User: A lone tryptophan stands out in this site on a DUF2750 domain-containing protein. How does my 89-residue minibinder meet it?

Target: MSKQTPKQQSLCNNKFDGLMNAAPHKRYKSFTVTVADWESVWLDCDPNQPLPDEGVISVWPEEMFAAAVCMDKPFFKMDVRDFCDLLEAHPDATIHVFPNGKNWTDTAAEDLLEDVLEELDRVE

Starting binder: QLAPNESELIIDLKKGTIYRKANVSPQILLDFYLFFLNFTDDENTSFAAKAATMEILKKLFADYEPDFEFFVEPDEEKGLLRFRARLKQ

Folding the sequences together gives this model.
Amino acid sequence: MSKQTPKQQSLCNNKFDGLMNAAPHKRYKSFTVTVADWESVWLDCDPNQPLPDEGVISVWPEEMFAAAVCMDKPFFKMDVRDFCDLLEAHPDATIHVFPNGKNWTDTAAEDLLEDVLEELDRVE
Amino acid sequence: QLAPNESELIIDLKKGTIYRKANVSPQILLDFYLFFLNFTDDENTSFAAKAATMEILKKLFADYEPDFEFFVEPDEEKGLLRFRARLKQ
């Protein structure tokens, strides 16, 4: 069920362009709302490997954004609940939320965790 | 309440949150909100301007999703913007 009509594909393309060009705080809000709805997070770190020494993680709300920024570098999908566990385990980690190739929102893992949990509570 | 062929998004401007219930196509509600977020400046945009943006987006989404009809219902007293999507028969 991945096929879209030409108009739905145009909507998706306009969403992509709009968010990729949006201010960082708008991309941050879009991240928290989107991951609460779809319950998936896209990351540039392998969840089966130890975090890098500095503990910096980049995250995206949908595959298409991660793919556009990572290009030929790997990125990984994680269930939102497992992502919350990761943030809780690394409260001092720096999270780069929704990079677009130019900028991002820079947040502490504990602050992002609070915002994601709040949005998850609002979905139901 | 919400009919089985309807989905609803409520943007609560006073709390800075959204509420949604999707009986059909939850993607439409999320996409509508993301366009709204991108087209408004929360600090410098009045309720009236935000309501007008909702009307513009309703027309745009009618072109994107011809199988749906859309409704926008602002409530300035409560600071709410309601968006409803109904799948055509």

Model: All structures and outcomes here are computed, not measured. The binder's first helix covers that tryptophan, W38, with P26, Q27 and L30, and runs on across the target's helices. Its second strand meets target V33, D37 and R122, and its second helix reaches target L11.

User: Should I expect P26K in the binder to leave binding intact, or alter it?

Model: Alter it, much for the better, the predictions say. The first-helix proline rests against target W38, whereas lysine hydrogen-bonds to the backbone of target D37. A long, positive side chain probably suits this acidic spot. The change is kept.

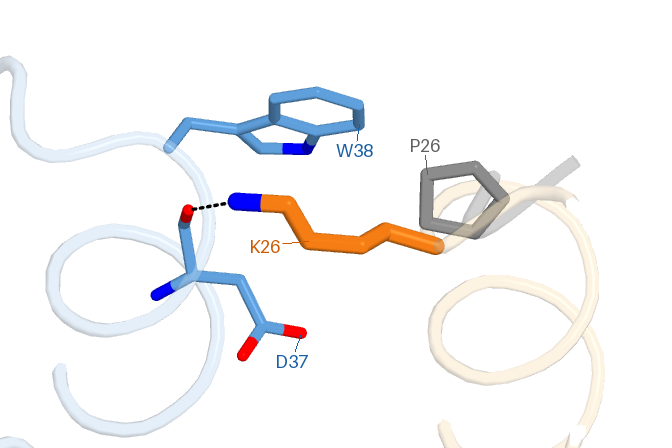
P26K beside target D37 and W38, with the old side chain gray, the new one orange and target residues blue. Only one of the repeated predictions is pictured each time, with dashes for its possible hydrogen bonds; a bond that most other predictions lack is treated as absent in the text.

User: Suppose L37E were present. Would this be a poorer binder?

Model: Yes, predicted to be far poorer. This first-helix leucine lies against target K26 and K29, and with glutamate no reliable bound arrangement emerges. Those lysines apparently offer their hydrocarbon stems here, so an opposite charge is a poor substitute. Leucine stays.

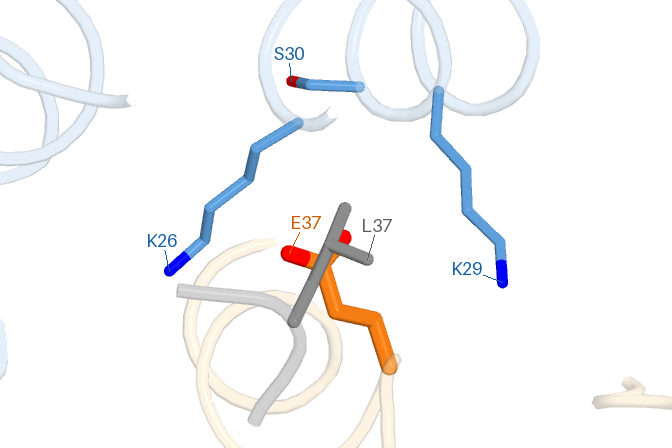
L37E with target K26, K29 and S30.

User: Is the candidate with Y19H and F39L better than the best design so far?

Model: Yes, it is predicted to bind better, and both changes carry forward. On the second strand, histidine leans on target R122, where tyrosine has no lasting contact. First-helix position 39 only grazes target K26 either way. Binder L37 and N38 also gain contacts with target S30 and G18, respectively, but neither change can be credited alone.

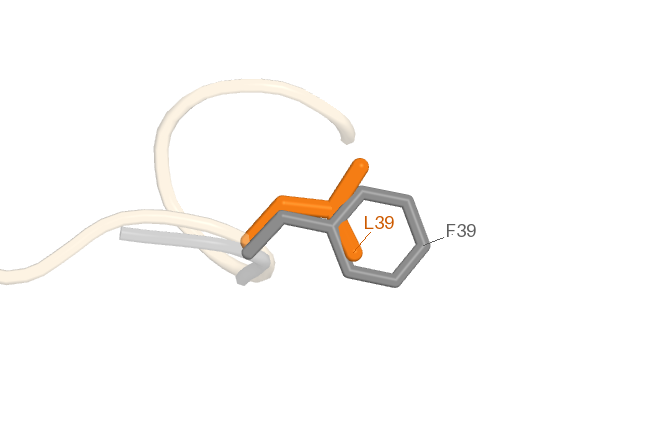
F39L, with no target residue near enough to draw.

User: Should I expect I18S with E65Y to affect binding?

Model: Yes, for the better in the predictions, so both are kept. Strand position 18 gives up target V33 and only brushes R122. In a loop, tyrosine trades glutamate's hydrogen bond to target Q8 for a broader fit across Q8 and L11. Binder G16 and R20 gain backbone hydrogen bonds to target K29 and R122, so the strand may settle more closely.

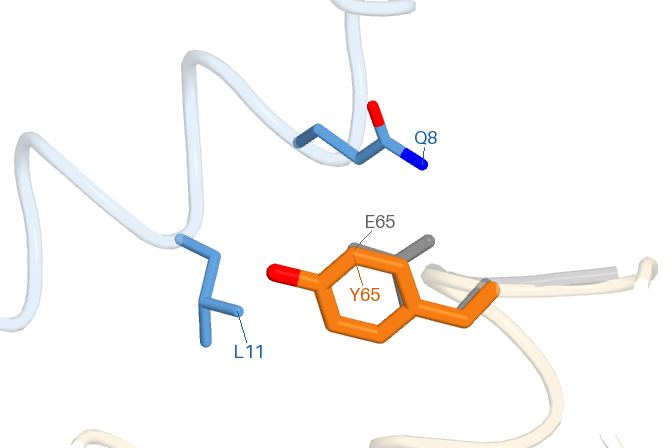
E65Y with target Q8 and L11.

User: Suppose H19V and F35S were present. Would binding be poorer?

Model: Yes, far poorer as modelled, and both are dropped. First-helix F35 spans target L11, N14 and K15, while serine holds none of them. Valine loosens the strand's contact with target R122, and binder K21 loses its salt bridge to target E124. Losing the phenyl ring is a plausible cause, though the effects are entangled.

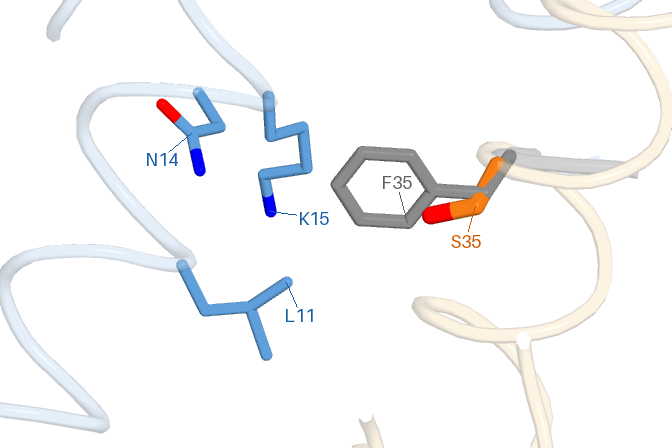
F35S with target L11, N14 and K15.

User: Does a candidate with F61M and D63Y beat the best design so far?

Model: No, they are on par in predicted binding, so neither change is adopted. In the second helix, methionine lets go of target L11, and tyrosine replaces a salt bridge to target K7 with a backbone hydrogen bond. New contacts from binder Y64 to target S10 and N14 may offset the losses.

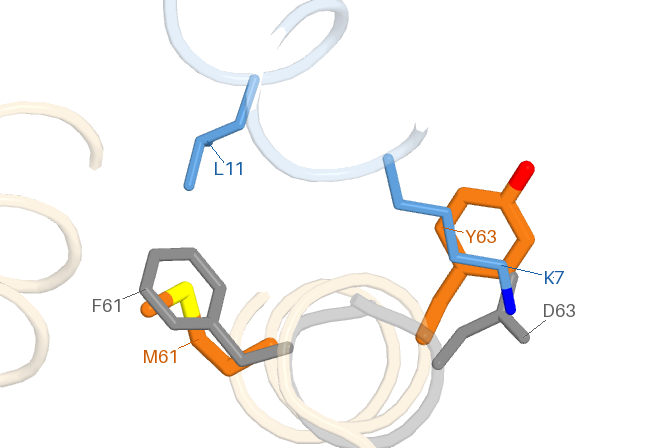
F61M and D63Y with target K7 and L11.

User: Should K26R with L30F leave binding intact, or shift it?

Model: Shift it, for the worse by prediction, so both are set aside. In the first helix, arginine moves lysine's hydrogen bond from the backbone of target D37 to that of E124. Phenylalanine touches target V33, T34, D37 and W38, just as leucine does, while binder N38 loses its bond to target G18. The ring may fit less comfortably, but the contacts do not settle the cause.

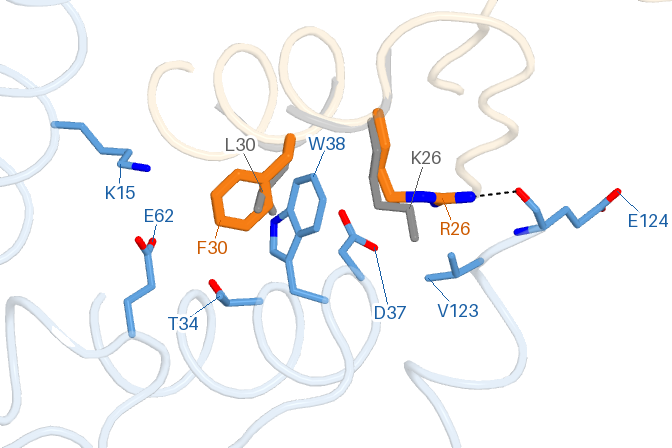
K26R and L30F with target T34, D37, W38 and E124.

User: Suppose S18Q and D63M were present. Would the binder suffer?

Model: Yes, its computed binding is much weaker, and neither is kept. Glutamine reaches further than serine and hydrogen-bonds to target E119, but binder R20 and K21 lose their salt bridges to target E119 and E124. Methionine also forfeits the bridge to target K7. The new bond seems to come at the expense of the surrounding charge pairs.

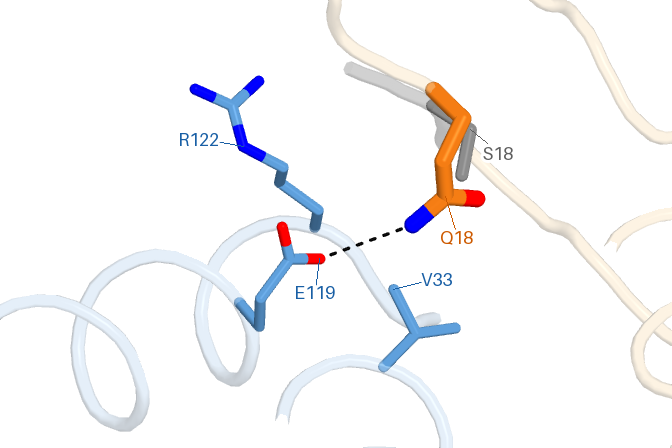
S18Q with target V33, E119 and R122.

User: Is the version with Q27F and F61M a better binder than the best design so far?

Model: No, it is expected to be poorer and is discarded. First-helix position 27 touches target W38 either way, but binder K26 loses its hold on that tryptophan, and methionine again leaves target L11. Since F61M is tolerated alongside D63Y, suspicion leans toward the new ring displacing its neighbour.

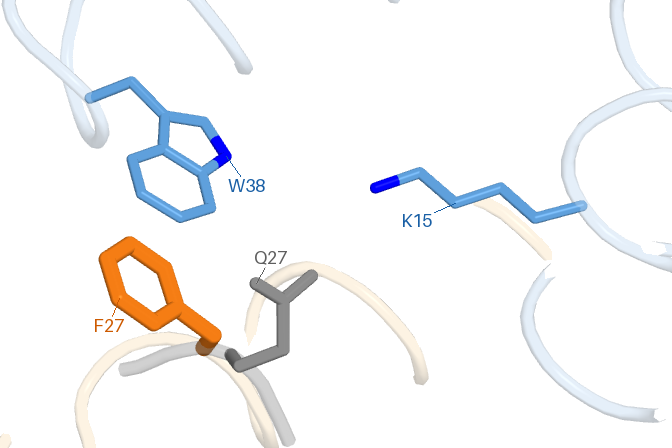
Q27F with target K15 and W38.

User: Should I expect H19W with Y65N to preserve binding, or alter it?

Model: Alter it, with a large predicted loss, so neither carries forward. Tryptophan still lies against target R122, yet binder R20 loses its backbone pairing with that residue, and binder K21 its salt bridge to target E124. Asparagine gives up most of the loop's contact with target Q8 and L11. Either a crowded strand or a loosened loop could be responsible.

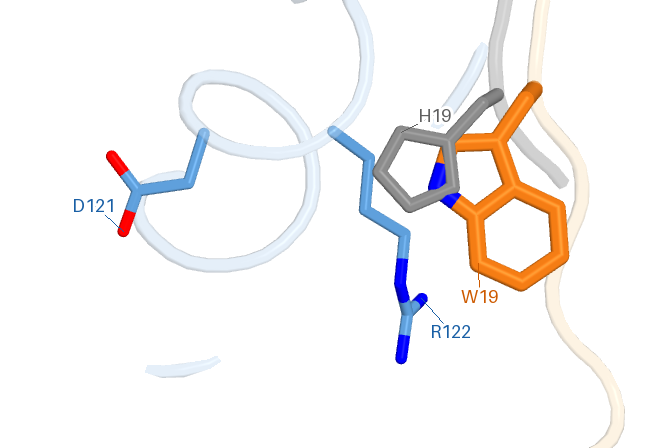
H19W with target D121 and R122.

User: Suppose T17Q and K26R were present. Would this be a poorer binder?

Model: No, it is modelled as about equally good, and the design stays as it is. On the strand, glutamine keeps threonine's contact with target R122 and adds a hydrogen bond. Arginine again bonds to the backbone of target E124 instead of D37. Its tolerance here suggests that L30F is the costlier part of the earlier pair.

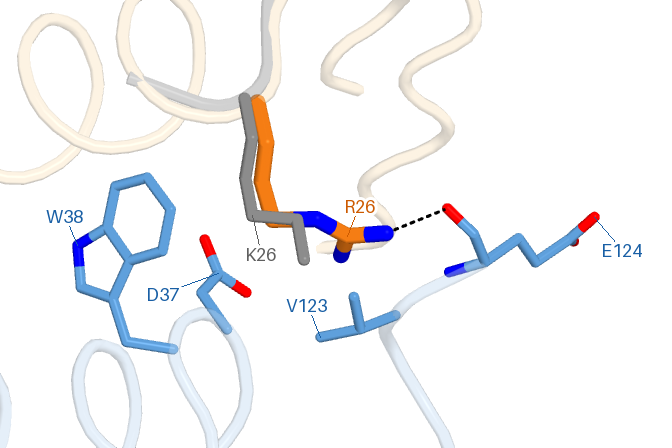
K26R with target D37, W38, V123 and E124.

User: Does Q27F with F35V improve on the best design so far?

Model: No, predicted binding is weaker, and both are rejected. Valine only skims target L11, whereas phenylalanine covers L11, N14 and K15, so hydrophobicity without reach may be insufficient. Binder F27 touches target W38 as glutamine does, but binder K26 and L30 both lose that contact.

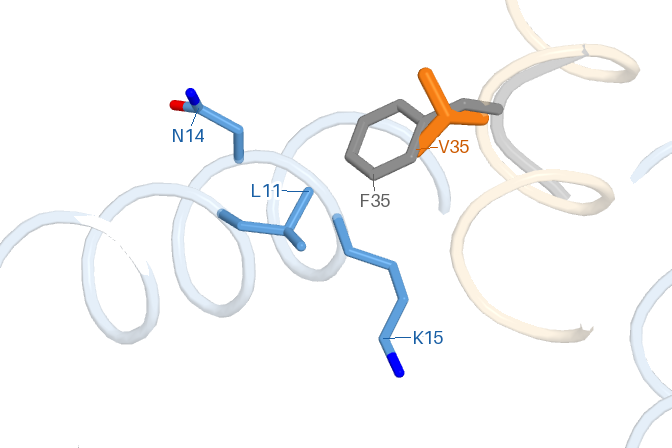
F35V with target L11, N14 and K15.

User: Should I expect N38I with T45D to leave binding intact, or alter it?

Model: Alter it, for the better as computed, and both are kept. Late in the first helix, isoleucine exchanges asparagine's hydrogen bond to target G18 for nonpolar contact with G18 and L19, keeping its backbone bond to target K26. Loop position 45 has no stable target contact before or after. Hydrophobic coverage is the likelier explanation, although no candidate separates the two changes.

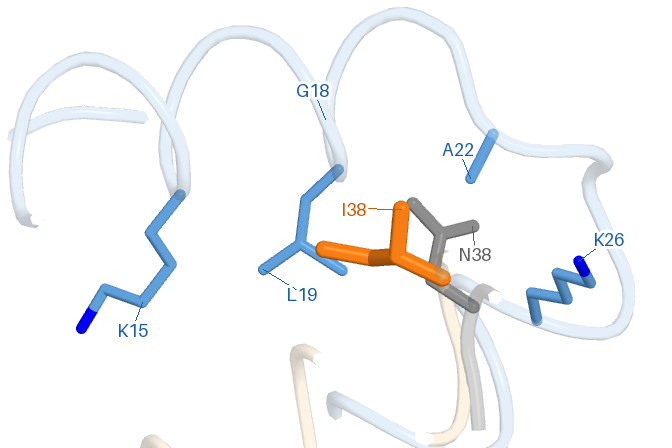
N38I with target G18, L19, A22 and K26.

User: Suppose L34N and I38A were present. Would binding weaken?

Model: Yes, it is predicted to weaken, so neither is retained. Alanine still touches target G18 but loses L19 and the backbone bond to target K26. At first-helix position 34, leucine sits against target S30, while asparagine hydrogen-bonds to it and touches target K15 and L19. These contacts probably cannot replace the lost nonpolar bulk.

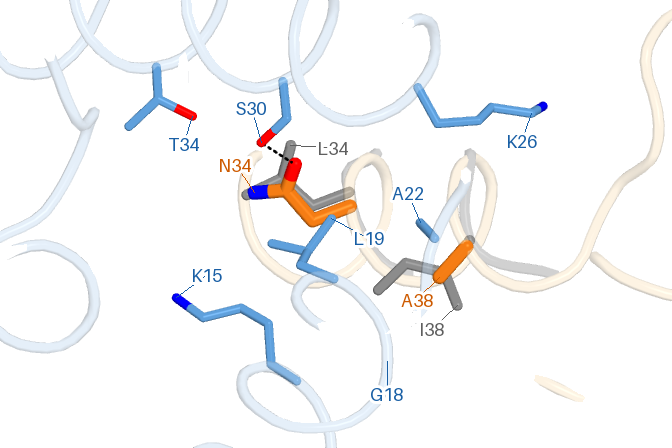
L34N and I38A with target K15, G18, L19, K26 and S30.

User: Is the L37F candidate better than the best design so far?

Model: No, it is a poorer binder in the predictions, and leucine stays. Phenylalanine preserves the backbone bond to target K26 and the contact with K29, and also presses against that same K26. The contacts do not explain the loss, though the rigid ring may fit less well.

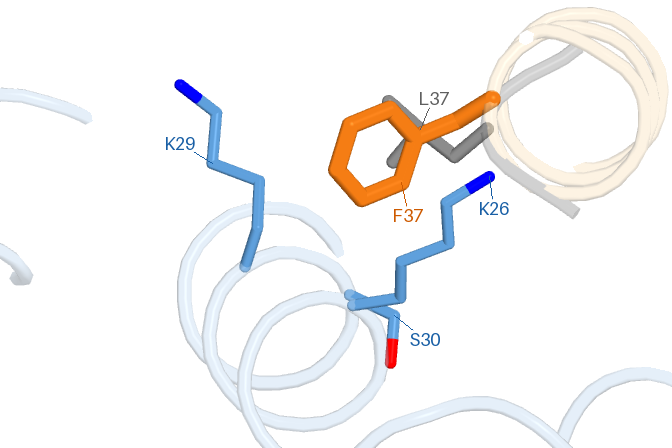
L37F with target K26, K29 and S30.

User: Should R20N with L30Y leave binding as it is, or shift it?

Model: Shift it, much for the worse as modelled, so both are dropped. On the strand, R20 forms salt bridges with target D37 and E119 and pairs with the backbone of target R122 and E124. The shorter, neutral asparagine sustains none of this. Tyrosine hydrogen-bonds to target T34 and E62 but loses leucine's contact with V33 and D37. The broken arginine network probably matters, though both changes may contribute.

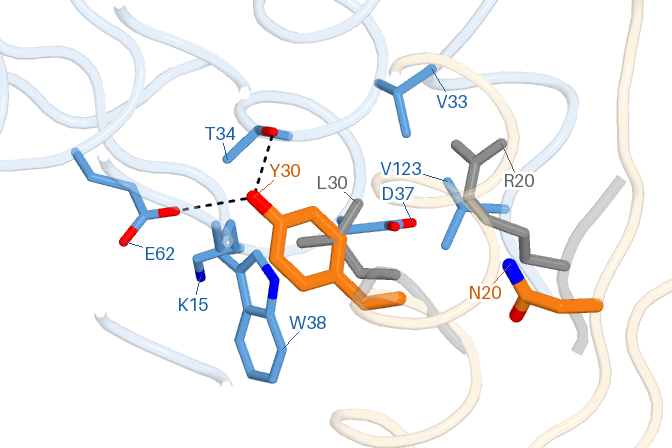
R20N and L30Y with target V33, T34, D37, W38 and E62.

User: Suppose Y33H and Y65A were present. Would this be a poorer binder?

Model: No, expected binding is about the same, and neither is adopted. In the first helix, histidine rests on target V33 as tyrosine does. Alanine abandons target Q8 and L11, while binder R20 rearranges its contacts. The loop tyrosine thus looks dispensable, which points toward I18S in the earlier gain and H19W in the earlier loss.

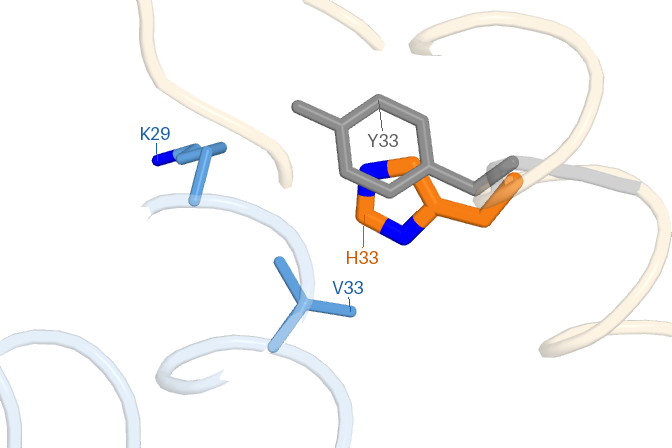
Y33H with target K29 and V33.

User: Is a candidate with F61V and D63W better than the best design so far?

Model: No, their computed binding is on par, so the design is unchanged. Valine loses target L11, tryptophan swaps the salt bridge to target K7 for a backbone hydrogen bond, and binder Y64 gains a bond to target N14. The second helix again appears able to trade contacts.

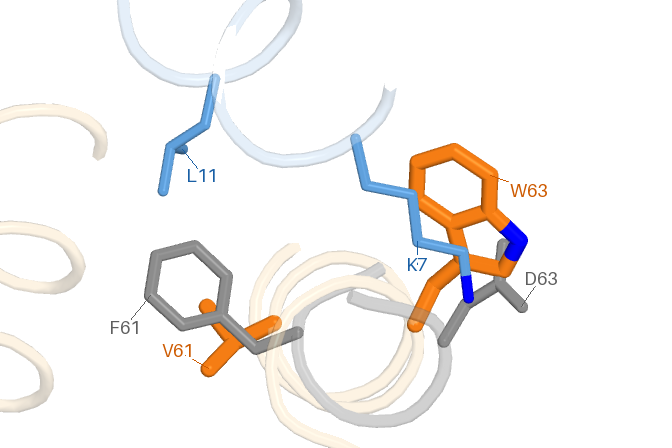
F61V and D63W with target K7 and L11.

User: Which design is best overall?

Model: The one carrying I18S, Y19H, P26K, N38I, F39L, T45D and E65Y. It is predicted to bind far better than the start, with a confidently modelled interface.

Its sequence: QLAPNESELIIDLKKGTSHRKANVSKQILLDFYLFFLILTDDENDSFAAKAATMEILKKLFADYYPDFEFFVEPDEEKGLLRFRARLKQ

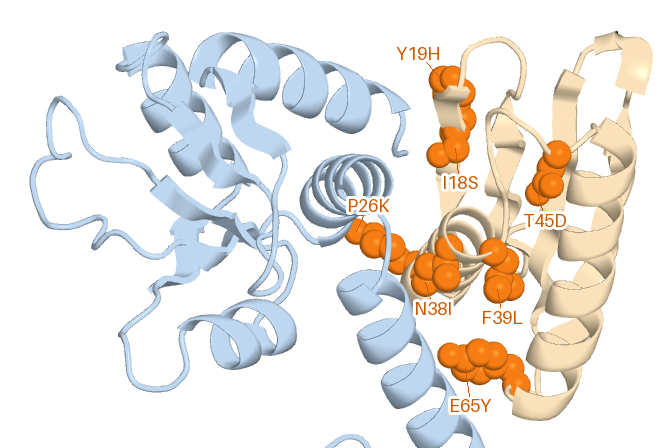
The whole final complex, with the target pale blue, the binder pale orange and side chains that differ from the start as orange spheres.

User: What does this target want from a binder?

Model: The predictions favor a first helix with a well-fitted nonpolar face: L30 against target V33, T34 and W38, L34 against target S30, F35 across target L11, N14 and K15, L37 beside target K29, and I38 over target G18 and L19. They also favor a long, positive side chain at binder position 26, near target D37.

On the binder's strand, they favor R20 and K21 facing target D37, E119 and E124, probably helped by a small residue at 18 and histidine at 19. Binder positions 61, 63 and 65 seem more forgiving.

They argue against glutamate or phenylalanine at binder position 37. On the less certain evidence of paired changes, they also discourage aromatic rings at 27 and 30, smaller side chains at 35 and 38, a polar residue at 34, and strand changes that disturb the salt bridges.